# Mutations at the interface of a nanobody and a STAS domain protein

The target was a STAS domain-containing protein from Cyanophyceae. Its binding site spanned helices, strands and loops, mostly in the C-terminal half of the chain.

Target sequence: MTPSYIFEPTSGILSTNDAPDLLYWVSSSLDSGANFLLVDLAQITRIDSSGLGTLMIACNRVRRAGGTLALCSLNSQTQMQIERAGLLEKFDIYTDRREFESFISGDDDLNRYAF

Starting nanobody: QVQLQESGGGLVQAGGSLRLSCAASGTVASFVISGWYRQAPGKEREFVAAITRLGITRYADSVKGRFTISRDNAKNTVYLQMNSLKPEDTAVYYCAVHGLLPGTGRFPNYWGQGTQVTVSS

Backbone model:
Amino acid sequence: MTPSYIFEPTSGILSTNDAPDLLYWVSSSLDSGANFLLVDLAQITRIDSSGLGTLMIACNRVRRAGGTLALCSLNSQTQMQIERAGLLEKFDIYTDRREFESFISGDDDLNRYAF
Amino acid sequence: QVQLQESGGGLVQAGGSLRLSCAASGTVASFVISGWYRQAPGKEREFVAAITRLGITRYADSVKGRFTISRDNAKNTVYLQMNSLKPEDTAVYYCAVHGLLPGTGRFPNYWGQGTQVTVSS
Repeated sequence: MTPSYIFEPTSGILSTNDAPDLLYWVSSSLDSGANFLLVDLAQITRIDSSGLGTLMIACNRVRRAGGTLALCSLNSQTQMQIERAGLLEKFDIYTDRREFESFISGDDDLNRYAF
Repeated sequence: QVQLQESGGGLVQAGGSLRLSCAASGTVASFVISGWYRQAPGKEREFVAAITRLGITRYADSVKGRFTISRDNAKNTVYLQMNSLKPEDTAVYYCAVHGLLPGTGRFPNYWGQGTQVTVSS
């Protein structure tokens, strides 16, 4: 079961088809008081231009509510697509959801995780 | 390849301040998390502070309220402002970065060589 502060799209190609579920998840999470949200791209092999737009809409919505939207589990293709769009600097990026949880929870895992 | 250059260490009296800098150079798409660790003689290396690219910070309990981590993304530099220094803060301070290599999806870690901070009573 995926924690409520994590969204893991299963579409393979992130596109505008993901927008209803992604944006509903953002709104629901923000209504519940979450302010550190993560999109886990582990099941995404590429992102098209509409998917990049969807991520930016989600990111802006979270930022306006005082939170941050992070990404994790980039592969070489998804990284290149985000990079070429000039969007890498809009997100905090983690290796995987474990690193995100470790950093945000504030426990001692950072000392052991040593980068 | 990423190279880290620490500076700003030295000798200071208790109650004093130092500002450490860590300048990063080389080929990374983004510095994801940057941080400082320290190691005193005969002790294990311990976490001091970390900052994400967007400015989320974490601190060890022993330094909260006294140390401030910050970053200048334009200069690829991270800073540690250390105030109200105590003899217990004496250690070699290491900069570490978790970098995202261009086009790879890989997050290697890089460490600096360390800078000595000595706090005398």

All structures and binding changes were computed by a predictive model, and none was measured. Numbering is sequential along each chain, rather than following an antibody scheme. Every mutation was made in the binder, and each mutant was built on and compared with the current lead, initially the starting nanobody.

## CDR2 and CDR3 along the target's strands

The first mutant combined T52V and L101I. Binder T52 had hydrogen-bonded to target D92 and rested against F103, while binder L101 had bonded to target Q79 through its backbone. Under these mutations, predicted binding was worse. The complex could not be modelled reliably. Valine resembles threonine but lacks its hydroxyl, so losing the D92 bond was a plausible cause, although L101I may have contributed.

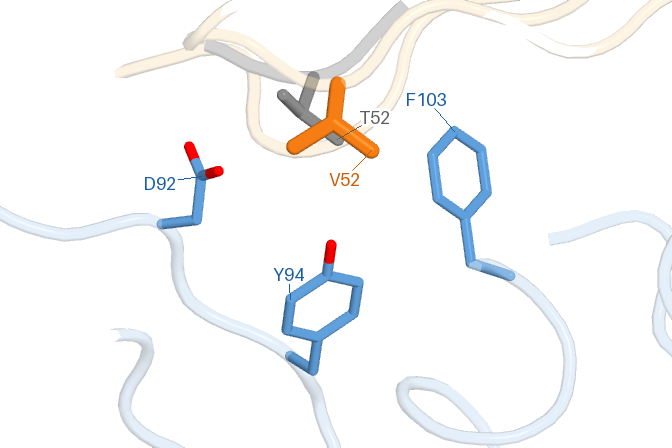
T52V near target D92, Y94 and F103, with the old side chain gray, the new one orange and target residues blue. The close-ups each come from a single predicted structure, whose polar contacts are dashed; only those that persist from model to model count as bonds in the text.

H98R and F107H altered CDR3, where H98 had hydrogen-bonded to target T95 and E99 and touched F115, and F107 had lain against target I93 and T95. The binder's predicted hold tightened, and this mutant became the current lead. R98 formed a salt bridge with target E99 and bonded to the Y113 backbone, whereas H107 made only glancing contacts. Charge pairing may have helped, but neither mutation was tested alone.

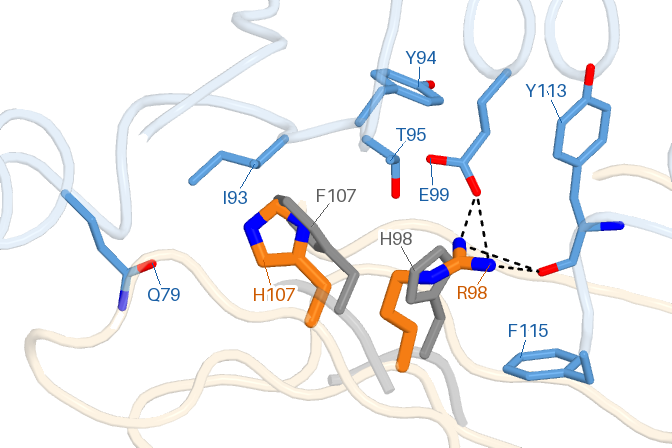
H98R and F107H with target I93, T95, E99, Y113 and F115.

R106S shortened a binder side chain that had only grazed target Q79. After this mutation, predicted affinity was about level with the current lead, which was retained. Serine grazed Q79 too, suggesting that the arginine contributed little.

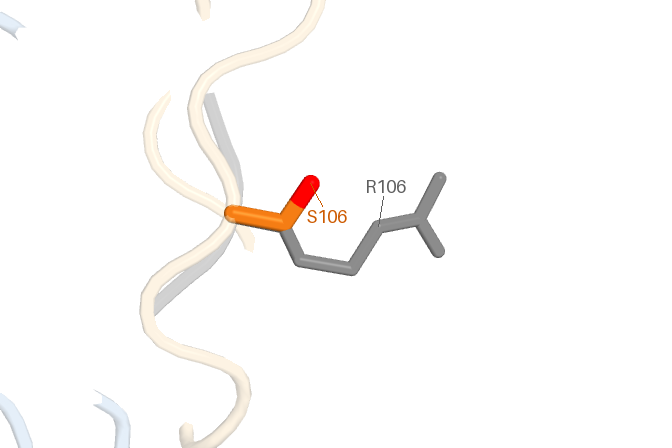
R106S, with no target residue close enough to be drawn.

I33L and R98Q came next. Binder I33 had contacted target Y94, F103 and F115, and R98 had paired with target E99. Predicted binding was essentially unaffected, and neither mutation was kept. L33 retained both phenylalanine contacts, while Q98 hydrogen-bonded to target E99 and the A114 backbone. A neutral hydrogen-bond donor could apparently stand in for the salt bridge.

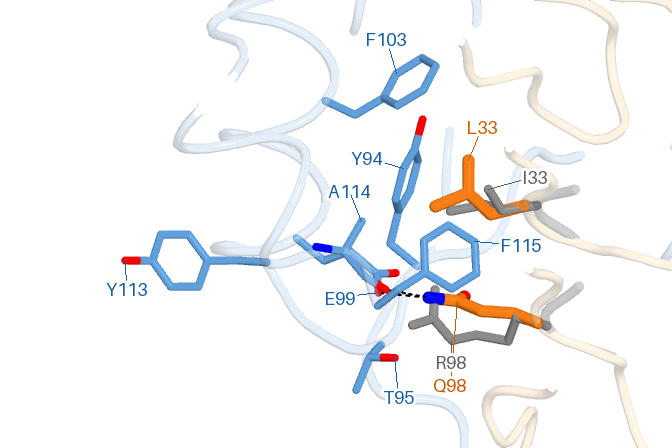
R98Q and I33L with target Y94, E99, F103, A114 and F115.

## The CDR2 flank and the CDR3 loop

I56S was paired with L101Y. Binder I56 had nestled against target F36, T68, F103 and I104, and L101 had made its backbone bond to target Q79. The modelled hold became far looser, and the mutant was dropped. Y101 preserved that bond, but S56 reached only target F103, which binder A50 no longer touched. Serine was probably too small and polar for this largely hydrophobic patch, though a cost from tyrosine could not be excluded.

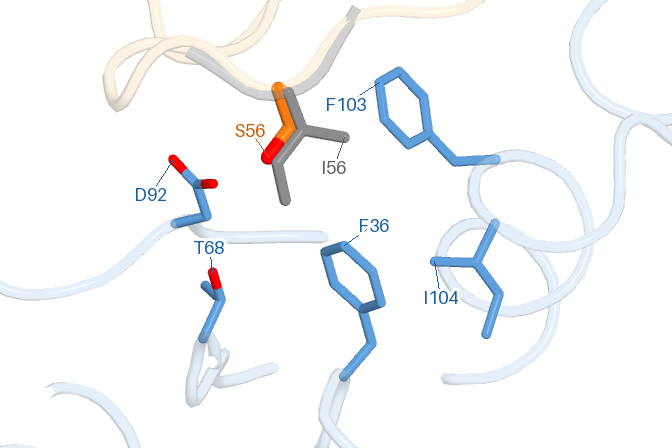
I56S with target F36, T68, F103 and I104.

R58N and G103S replaced an arginine that had touched target F103 and bonded to the G106 backbone, and a glycine whose backbone had bonded to target E83. Predicted affinity fell below that of the current lead. N58 bonded to the target F103 backbone instead. Binder S103 lost the E83 bond, and binder G105 lost its bond to target Q79, suggesting that the loop had shifted.

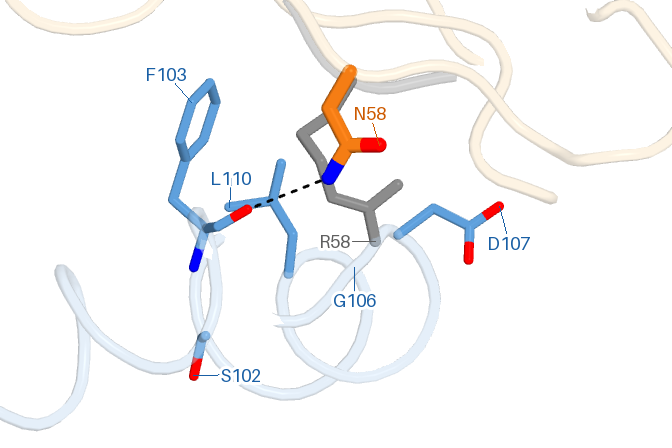
R58N with target F103, G106, D107 and L110.

I33V and T52L changed the isoleucine lying against target Y94, F103 and F115 and the threonine bonded to target D92. Under this pair, predicted binding was far worse, and no dependable binding geometry emerged. As with T52V, the hydroxyl that served D92 was gone, although the smaller V33 may also have weakened aromatic contacts.

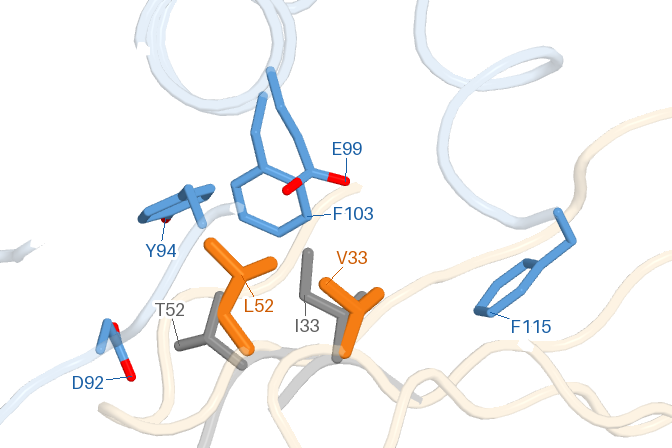
I33V and T52L, laid onto the earlier design's pose, with target D92, Y94, F103 and F115.

R98F and G105A were applied where the binder had a salt bridge to target E99 and a backbone bond to target Q79, respectively. The predicted hold loosened greatly, and the binder's placement became uncertain. Phenylalanine cannot hydrogen-bond to E99 as histidine, arginine and glutamine can, and alanine may have restricted the loop at position 105.

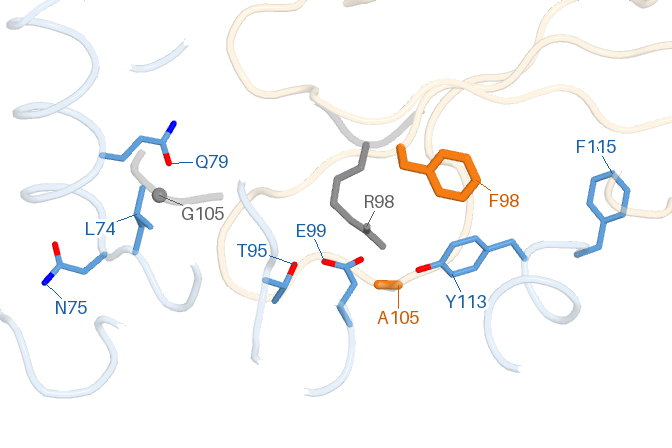
R98F and G105A with target N75, Q79, T95 and E99.

G105L and R106K changed adjacent binder residues, the former bonded to target Q79 and the latter just brushing it. The mutant showed a large loss of predicted affinity relative to the current lead. L105 met target N75 and S76 but gave up the Q79 bond, K106 made no consistent contact, and binder G103 lost its bond to target E83. Since position 106 had tolerated serine, replacing the glycine was the likelier cause.

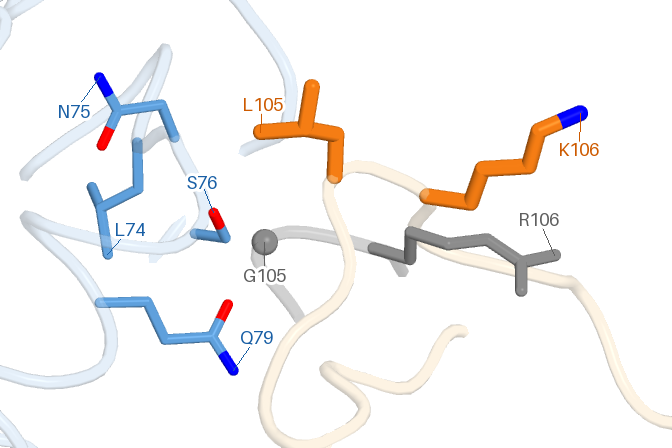
G105L and R106K with target L74, N75, S76 and Q79.

V32I and L100E altered hydrophobic contacts with target I93 and L88, respectively. Under these mutations, predicted binding was much worse, and the model did not settle on a trustworthy complex. A carboxylate beside target L88, and near the acidic E83, would probably be unfavorable, but the effect of V32I was not separated.

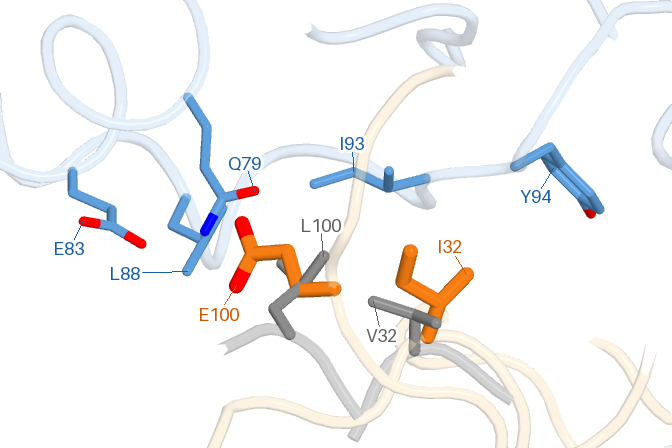
L100E and V32I, laid onto the earlier design's pose, with target Q79, E83, L88 and I93.

## The regions around target E89 and E99

R53L replaced a CDR2 arginine that had lain against target E89, formed a salt bridge with it, and bonded to target D92 through its backbone. The predicted hold tightened, making this mutant the current lead. L53 kept the E89 contact and the backbone bond. The salt bridge thus appeared dispensable, perhaps because exposed ion pairs compete with water, but the contacts alone did not explain the gain.

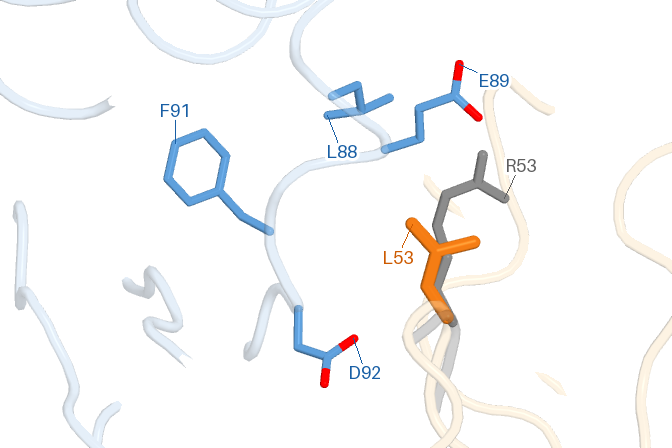
R53L with target L88, E89, F91 and D92.

R98F was then combined with G103A. In the current lead, R98 engaged target T95 and E99, and binder G103 bonded to target E83. Predicted affinity dropped far below the current lead's, with no credible docked arrangement. Both R98F mutants had now behaved this way, consistent with a need for a polar side chain, although each also lacked a loop glycine.

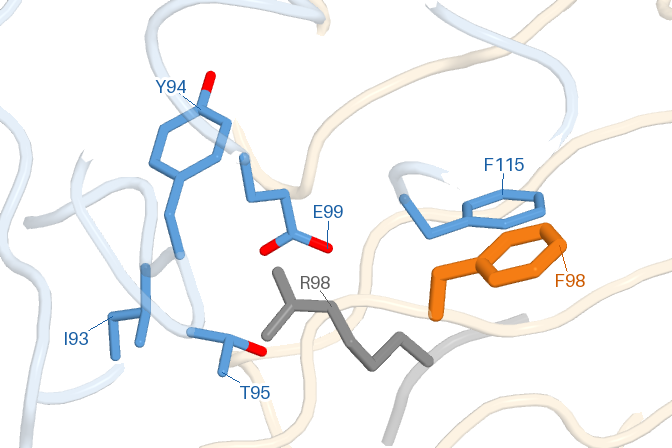
R98F, laid onto the earlier design's pose, with target T95, E99 and F115.

S30L and I56V changed a serine that had skimmed target L88 and an isoleucine seated against target F36, T68 and F103. Predicted binding was better, and both were carried forward. L30 lay against target L88 and E89, while V56 kept the F36 and F103 contacts. Leucine probably added nonpolar contact, and valine, unlike serine, seemed sufficient for the patch, though their contributions were not isolated.

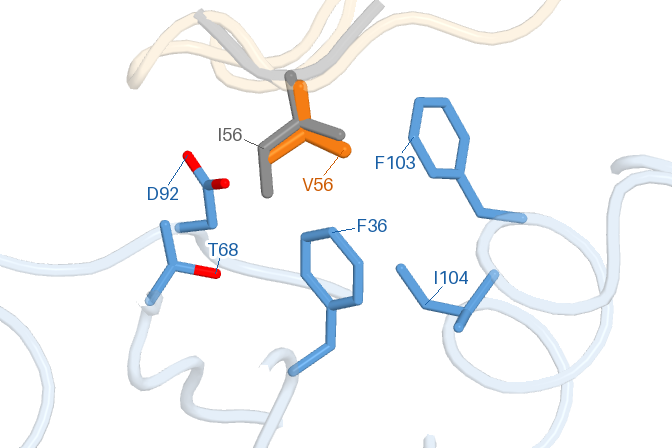
I56V with target F36, T68, F103 and I104.

S34M accompanied L54Q. Binder S34 had lacked a stable contact, whereas L54 had touched target K90, F91 and D92 and bonded to D92 through its backbone. The modelled hold was tighter, giving a new current lead. Q54 kept that bond and added one to the target E89 backbone, M34 lightly touched target F115, and binder Y37 bonded to the target L110 backbone. The glutamine amide may have suited the exposed main chain, but the gain belonged to the pair.

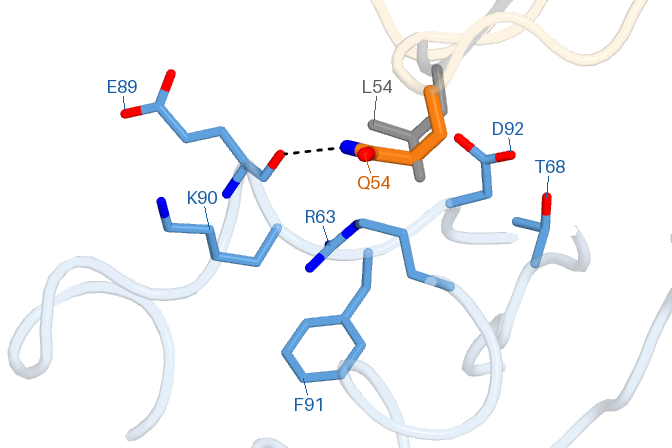
L54Q with target E89, K90, F91 and D92.

## Contacts around target I93 and F103

L100F and H107D replaced a leucine touching target Q79 and L88 and a histidine lying along target I93, Y94 and T95, with a hydrogen bond to T95. Predicted affinity was lower than the current lead's. F100 additionally reached target L74 and I93. D107 kept the T95 bond but lost the other contacts and sat near target E99, so charge repulsion may have outweighed any benefit from the larger ring.

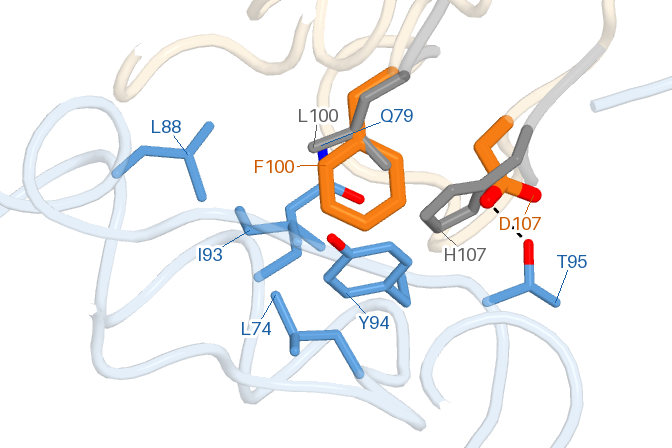
L100F and H107D with target L74, Q79, L88, I93 and T95.

I33L returned alongside V56K. Binder I33 had contacted target F103 and F115, and V56 had contacted target F36, T68 and F103. Predicted binding was far worse, and the current lead stood. L33 kept its contacts, while K56 lost target T68. Because I33L had been tolerated in an earlier pairing, the likelier problem was a charge between target F36 and F103.

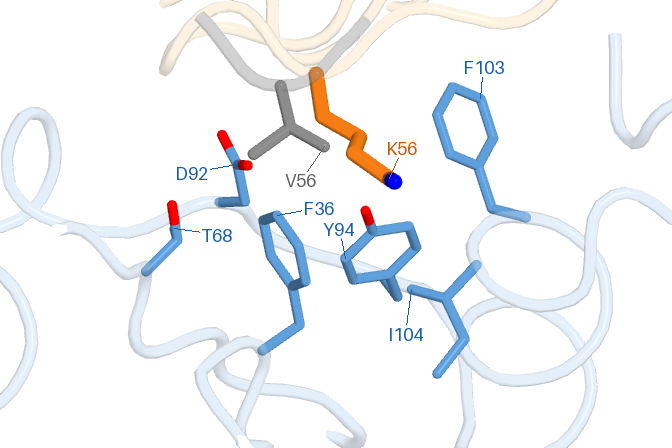
V56K with target F36, T68, D92 and F103.

V32T and P108Y changed a valine that had only skimmed target I93 and a proline without lasting target contact. The predicted hold tightened, and both were kept. T32 still skimmed I93 and Y108 made no lasting contact, while binder R98 regained a bond to target T95. The mutated residues' own contacts did not explain the result.

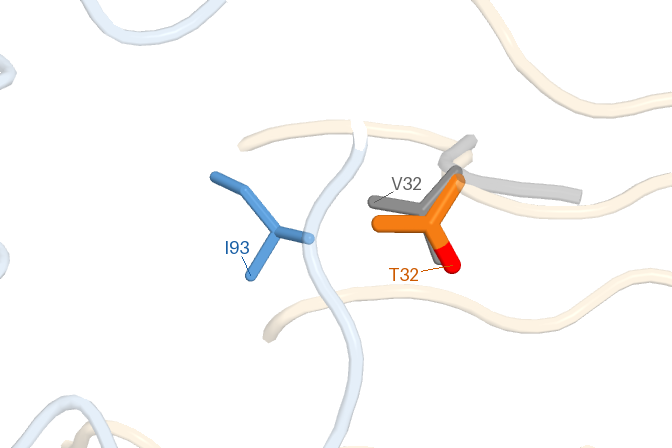
V32T beside target I93.

## The whole interface

This last mutant was the best overall, with a confidently modelled interface and predicted binding far better than at the start. It carried S30L, V32T, S34M, R53L, L54Q, I56V, H98R, F107H and P108Y.

Final nanobody: QVQLQESGGGLVQAGGSLRLSCAASGTVALFTIMGWYRQAPGKEREFVAAITLQGVTRYADSVKGRFTISRDNAKNTVYLQMNSLKPEDTAVYYCAVRGLLPGTGRHYNYWGQGTQVTVSS

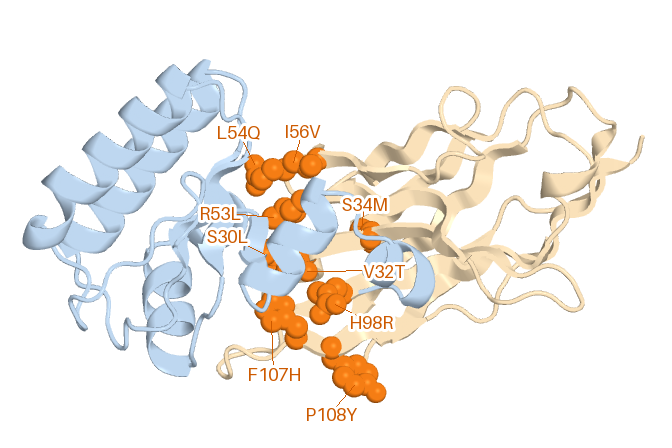
The final complex, with the target pale blue, the binder pale orange and side chains that differ from the start as orange spheres.

The predictions favored a binder that covered target F36, F103 and F115 with hydrophobic residues, including isoleucine or leucine at position 33 and valine or isoleucine at 56. They favored threonine at 52 and backbone bonds from 53 and 54 to hold target D92, and a hydrogen-bond donor such as arginine or glutamine at 98 facing target E99. Around target L88 and E89, the preferred design had leucines at 30, 53 and 100 and glutamine at 54. Binder glycines 103 and 105, near target E83 and Q79, were best left intact, whereas position 106 tolerated serine.

The predictions disfavored mutants with aliphatic replacements at 52, serine or lysine at 56, phenylalanine at 98, or acidic residues at 100 or 107. Because those mutations came in pairs, the individual preferences remained inferences.